Mutating a minibinder against deoxyribose-phosphate aldolase

A lysine on a helix of Mycoplasmoides gallisepticum deoxyribose-phosphate aldolase offered a binder both a charged tip to pair with and a hydrocarbon stem to lean on. A 63-residue minibinder was modelled against the site around it. All structures and effects on binding described here were computed, not measured.

Target sequence: MSILNFNKLIDHTNLKANATYEEIERLCHEAIEYGFFSVCVNPAYIRTAKKILLKSPVKVCTVVDFPLGQTFSEQKVYEAKTSIKMGADEIDMVINIPELINGCACVIDEIRQVKKVCGEKILKVIVETALLNEEQIRKATLACIDGGADFIKTSTGFSTRGASLNDIKIMQQASQNKILIKASGGISTARELIEFVKVGADRIGTSRSVKLMQELKTMDLAK

Starting binder: NLPADMVVILIRALARAEPKNRPAIVEEIQYWIGKLPPSEEKLRKEFQRQVKEAAKKPPERIQ

This is the structural model for those sequences.
Amino acid sequence: MSILNFNKLIDHTNLKANATYEEIERLCHEAIEYGFFSVCVNPAYIRTAKKILLKSPVKVCTVVDFPLGQTFSEQKVYEAKTSIKMGADEIDMVINIPELINGCACVIDEIRQVKKVCGEKILKVIVETALLNEEQIRKATLACIDGGADFIKTSTGFSTRGASLNDIKIMQQASQNKILIKASGGISTARELIEFVKVGADRIGTSRSVKLMQELKTMDLAK
Amino acid sequence: NLPADMVVILIRALARAEPKNRPAIVEEIQYWIGKLPPSEEKLRKEFQRQVKEAAKKPPERIQ
Repeated sequence: MSILNFNKLIDHTNLKANATYEEIERLCHEAIEYGFFSVCVNPAYIRTAKKILLKSPVKVCTVVDFPLGQTFSEQKVYEAKTSIKMGADEIDMVINIPELINGCACVIDEIRQVKKVCGEKILKVIVETALLNEEQIRKATLACIDGGADFIKTSTGFSTRGASLNDIKIMQQASQNKILIKASGGISTARELIEFVKVGADRIGTSRSVKLMQELKTMDLAK
Repeated sequence: NLPADMVVILIRALARAEPKNRPAIVEEIQYWIGKLPPSEEKLRKEFQRQVKEAAKKPPERIQ
């Protein structure tokens, strides 16, 4: 087995608006079985996931102002604080995308405010790269660093595309090793997972995690 | 391309690793370098150079 432990890079995700209790229960059991880093669920399922995962090392990740990111900073702060109180270990917040595009420094202050209530807990900032050009991705990376985010994250999964390898390359170059990178949206094969990690992804958000692990096992046995 | 991709990933891991963990990473890198086709001698040499350089530096810091 590789010492890289690709399973530990996976946030095993179900953010469907219509996710059922049974689907979330299965998600959590799969994360325990495969040793994924976390499950990523909408806030309505934080308590359910935390209860199922209680005696396991698997973390609970949730989203804030998902997927649009366009509410007030004070509401994002309150949502993050409440989610942590309910048991979230990590927060994936959507940046105010129009304010980022408009070049407003206010996005930095917003990240700073949300990170303050996260404390030692991980804050990832979703920038929705499908809606940004290269310069905007560079500026978003710098804004996330200046705001104190732990990760920059590519995608909600609700836009016109998910992560691209080019997104990660731009983020990696701009990061100067000061921020971690989460790739998400449309990552469905072991080959893709390896390529994203190769170009700089530190975490992978995917709903296809079990399939990915099965493909990795086949590749590992072939060595 | 899998062997080359794994070496790239592992060299980055090596650069970030604490010294006590580096020998195991170097061993796995050598495994994947050994899987490169014989035609890739230039790449093999470049990877060996990168391994030596990464091992000489203190761990890279991320936050």

The binder's first helix crossed that lysine, target K198, its second helix met the target's N-terminus, and its tail reached the loop around target N177. Each design was made from the baseline, the best binder up to that point.

The first design combined R12Y and R16E in the first helix. Binder R12 had hydrogen-bonded to the backbone of target V197 and touched G200, while R16 formed a salt bridge with target D202. Relative to the baseline, the pair made a far poorer predicted binder. No reliable pose emerged, perhaps because tyrosine could not replace arginine's hydrogen bond and glutamate repelled D202.

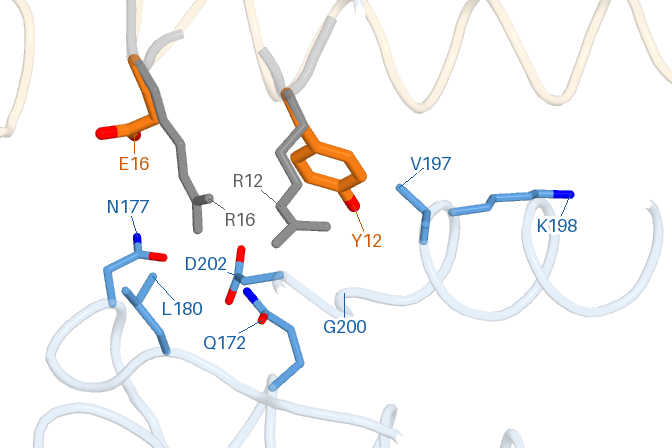
R12Y and R16E overlaid on the baseline pose near target V197 and D202, with old side chains gray, new ones orange and target residues blue. Dashes in these pictures mark polar contacts in a single prediction; a bond that most other predictions lack is treated as absent in the text.

L2A shortened a first-helix leucine resting on target M219, and Y31K replaced a second-helix tyrosine grazing target K223. Under these mutations, predicted affinity went down sharply. The binder could not be placed with confidence, and lost leucine packing was one plausible cause.

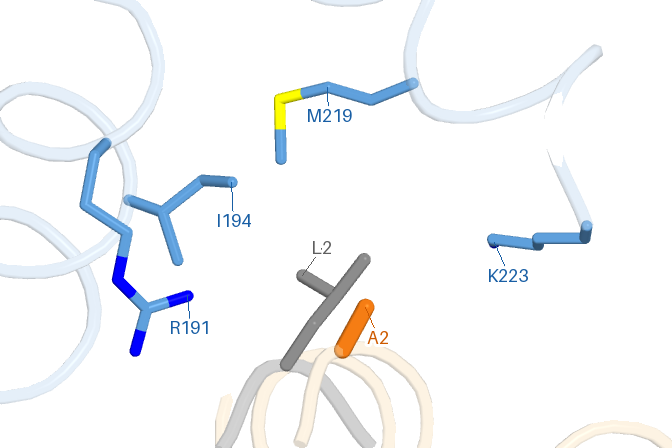
L2A near target I194 and M219.

I9F enlarged a first-helix residue nestled against target L4, V197 and K198, while R16H altered the partner of target D202. This variant lost much of its predicted affinity and had no dependable pose. The phenyl ring may have crowded its neighbours, and histidine, shorter and mostly neutral, is a poor stand-in for arginine.

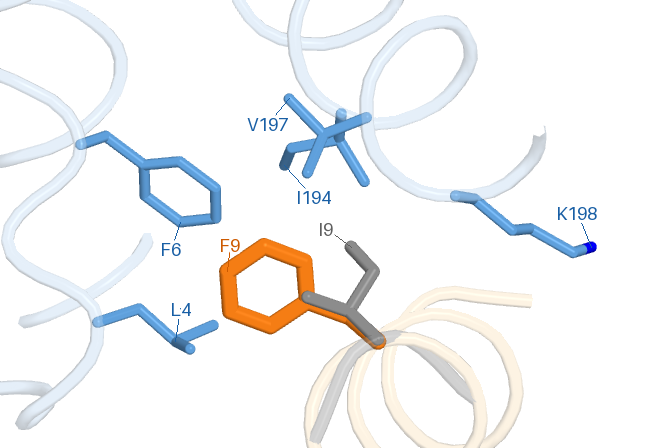
I9F overlaid on the baseline pose near target L4, V197 and K198.

D5N neutralized the first-helix aspartate paired with target R191 and K198, and R12M replaced the arginine bonded to target V197. For modelled binding, the combination was very harmful. The pose became uncertain, possibly because asparagine cannot form salt bridges and methionine's side chain cannot donate hydrogen bonds.

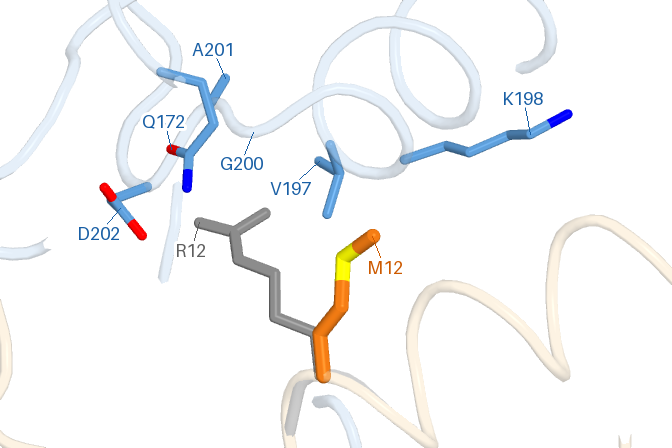
R12M overlaid on the baseline pose near target V197 and G200.

D5Q also neutralized the partner of target R191 and K198, this time with I9W at the position facing target L4, V197 and K198. The way I saw the prediction, this was a large loss for binding. No convincing complex formed, which could reflect the missing charge, tryptophan's bulk or both.

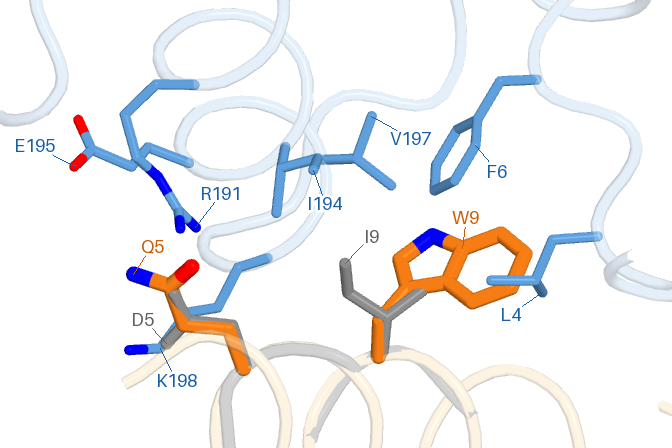
I9W and D5Q overlaid on the baseline pose near target L4, R191 and K198.

D5E lengthened the acid facing target R191 and K198, and P37A changed a loop residue without lasting target contact. Together they made a better predicted binder, which became the baseline. E5 kept the bridge to R191 and lay against target I194 and K198, but lost the K198 bridge and approached the like-charged target E195. A37 stayed off the interface. These mixed changes did not clearly explain the gain.

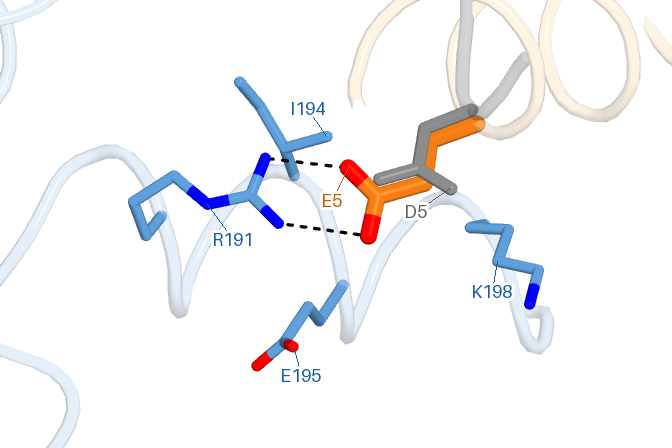
D5E among target R191, I194, E195 and K198.

E28S shortened a second-helix glutamate hydrogen-bonded to target S2 and the backbone of I3, while Q63R changed the last residue, which brushed target N177 and K178. Computed affinity fell steeply. R63 remained peripheral, S28 lost hold of the target, and binder E5 left target I194. Serine was probably too short to reach the N-terminus.

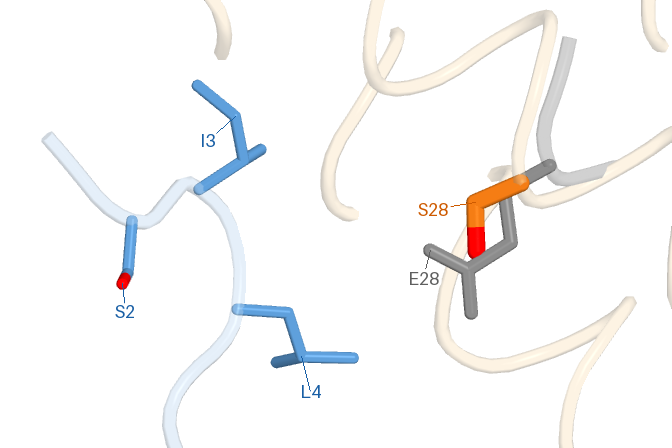
E28S near target S2 and I3.

E5D restored aspartate at the position touching target R191, I194 and K198, and M6L replaced the adjacent methionine, then resting on target L221. The variant gained predicted affinity and became the baseline. D5 recovered the K198 bridge and no longer sat close to target E195, while L6 touched target F6 as well as L221. Better charge pairing or fuller hydrophobic packing could have been responsible.

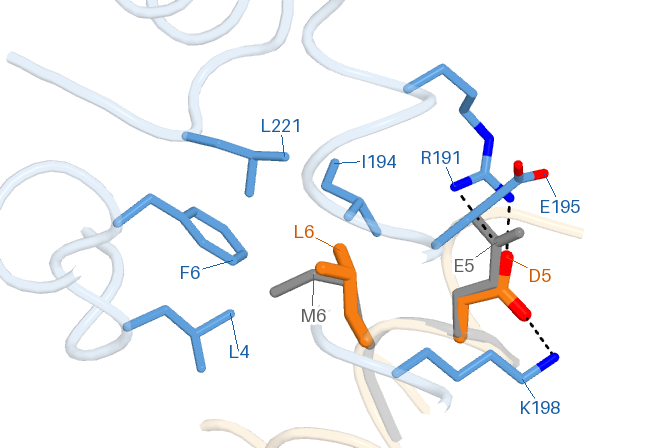
E5D and M6L near target F6, R191, K198 and L221.

E28N altered the glutamate bonded to target S2 and I3, and E60D shortened a tail residue skimming target N177. For predicted binding, this was highly damaging. N28 touched I3 without the hydrogen bonds, D60 made no lasting contact, and binder L10 slipped off I3. As with serine, the missing bonds seemed the likeliest cause.

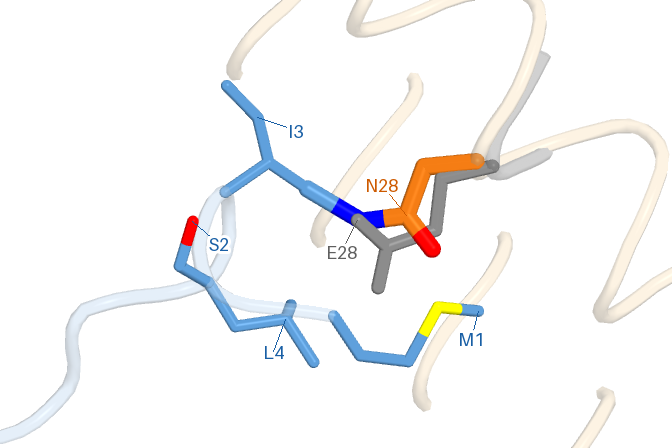
E28N near target S2 and I3.

P19Y and I25V, in the second helix, came with E60L in the tail. P19 had no regular partner, I25 leaned on target I3, and E60 skimmed target N177. I read the prediction as a gain for binding, and all three entered the baseline. Y19 stayed clear of the target, V25 kept the I3 contact, and L60 settled against N177. That added packing may have helped, though no mutation was tested alone.

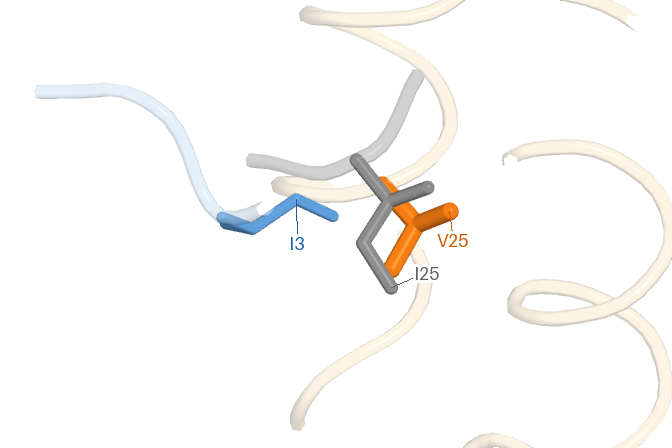
I25V beside target I3.

L6M and L60E reverted two leucines, the former touching target L4, F6 and L221 and the latter target N177. Relative to the baseline, they made a poorer predicted binder. M6 retained only L221, E60 hardly reached N177, and binder I9 and I62 lost target F6 and I179, respectively. At least one of the leucines apparently supported a closer fit.

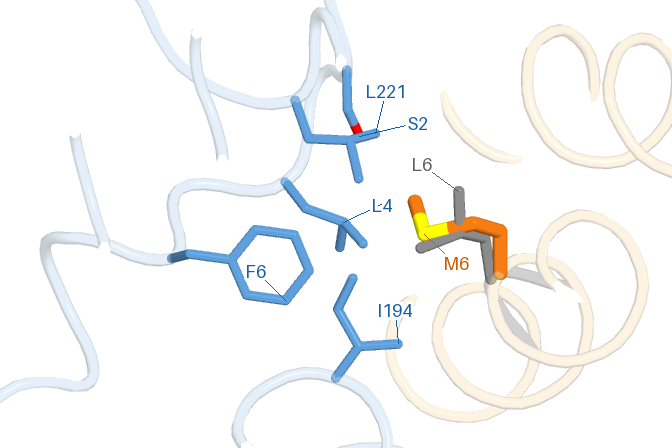
L6M near target L4, F6 and L221.

N1Q changed the first residue, which grazed target R191, and E28D shortened the acid bonded to target S2 and I3. Under this pair, expected affinity went down. Q1 had no stable contact. D28 kept the I3 backbone bond and bridged to target K223, which binder Y31 also met, but the S2 bond vanished and binder L6 left target L221. The new contacts seemingly compensated only in part.

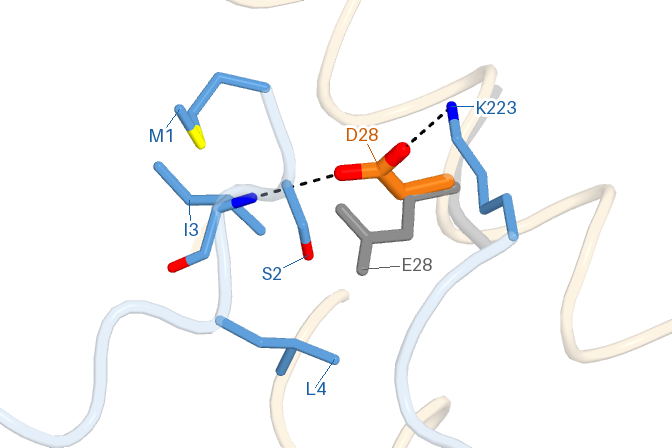
E28D near target S2, I3 and K223.

L2I, R12E and V25E came next. L2 had touched target I194, M219 and L221, R12 had bonded to the backbone of target V197 and K198, and V25 had covered target I3. The variant lost a great deal of predicted affinity and lacked a trustworthy pose. Glutamate probably suited neither backbone carbonyls nor a hydrophobic neighbour, and the part played by L2I stayed unknown.

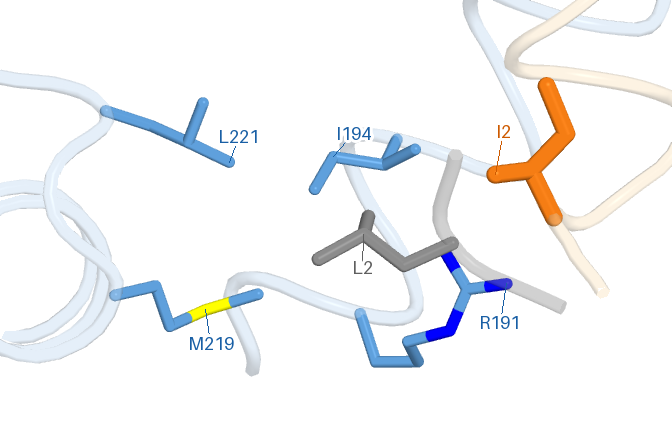
L2I overlaid on the baseline pose near target I194, M219 and L221.

L6M and L60E again replaced the leucines on target L4, F6, L221 and N177, now with S39G at a loop position off the interface. For computed binding, the set was harmful. G39 found no partner, M6 held F6 and L221 but not L4, and E60 only brushed N177. Binder L2, I9 and L10 also shed contacts, again suggesting looser packing without the leucines.

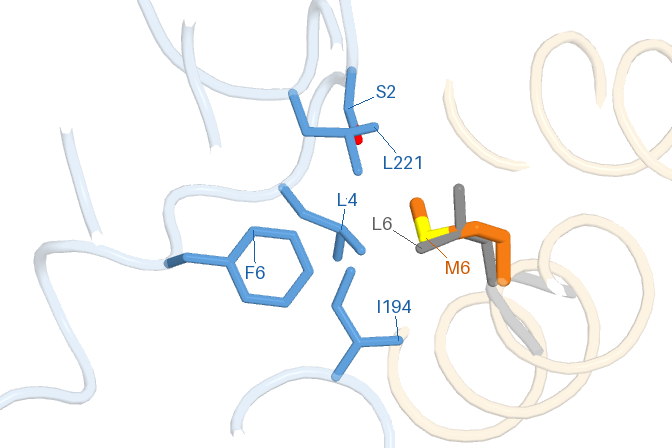
L6M near target L4, F6 and L221.

D5W replaced the acid paired with target R191 and K198, and L60H the leucine on target N177. To my eye, the prediction showed a heavy loss for binding. No credible pose remained, as in the other designs lacking an acid at position 5, so the lost charge was a likely contributor.

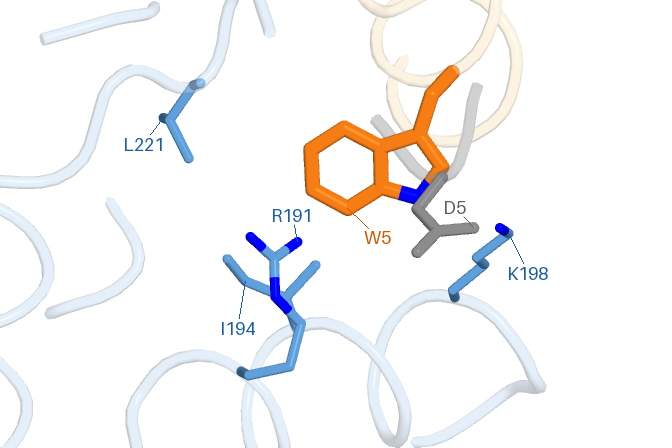
D5W near target R191 and K198.

L2Y enlarged the leucine on target I194, M219 and L221, and I62Y the tail isoleucine lying along target N177 to L180. These mutations made a much poorer predicted binder. Y2 traded L221 for packing and a hydrogen bond with target D220, and Y62 lost target I179. Binder L6 and W32 came off L221, L60 left N177, and D5 met target I194 but neared E195. The rings may have pushed the binder out of its seat.

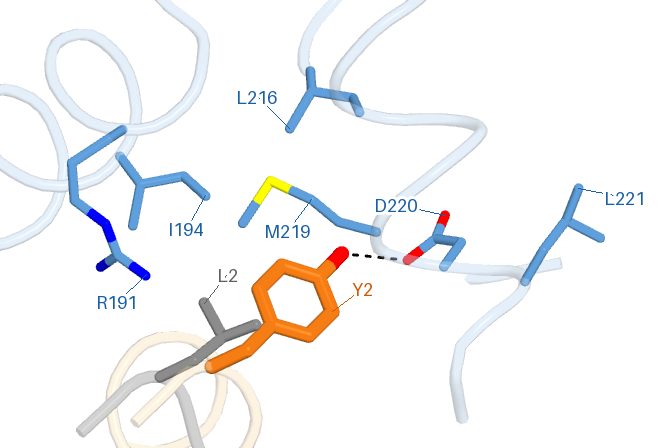
L2Y near target I194, M219, D220 and L221.

N1Y changed the residue grazing target R191, and R16H the arginine paired with target D202. Under these mutations, modelled affinity dropped greatly, leaving no well-defined pose. Every design lacking R16 had fared this way, which pointed to its salt bridge, although each carried another mutation.

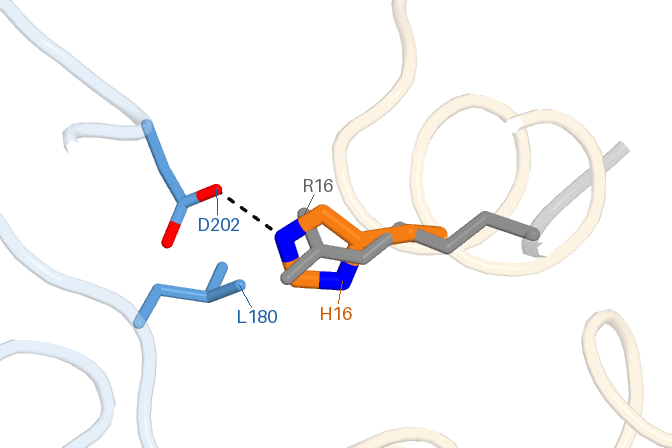
R16H near target L180 and D202.

The best design carried M6L, P19Y, I25V, P37A and E60L. Its interface was modelled with confidence, and it was predicted to bind far better than the start.

Final binder: NLPADLVVILIRALARAEYKNRPAVVEEIQYWIGKLAPSEEKLRKEFQRQVKEAAKKPPLRIQ

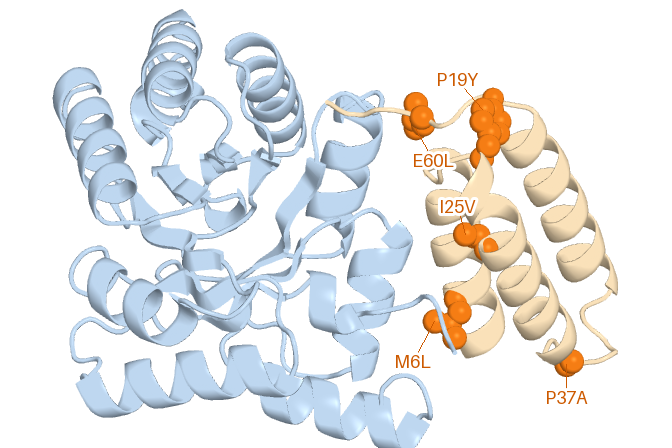
The final complex, with the target pale blue, the binder pale orange and side chains that differ from the start as orange spheres.

The predictions favored polar anchors on the binder: an acid at position 5 for target R191 and K198, arginine at 12 for the backbone of target V197 and K198, arginine at 16 for target D202, and glutamate at 28 for target S2 and I3. Among these they favored aliphatic side chains, with binder L2, L6, I9 and L10 covering target I3, L4, F6, I194, V197, M219 and L221, binder V25 on target I3, and binder L60 and I62 along the target's N177 loop. Since mutations came in groups, the things to avoid remained inferences: neutralizing or reversing the anchors' charges, shortening E28, and putting aromatic rings at positions 2, 9 or 62.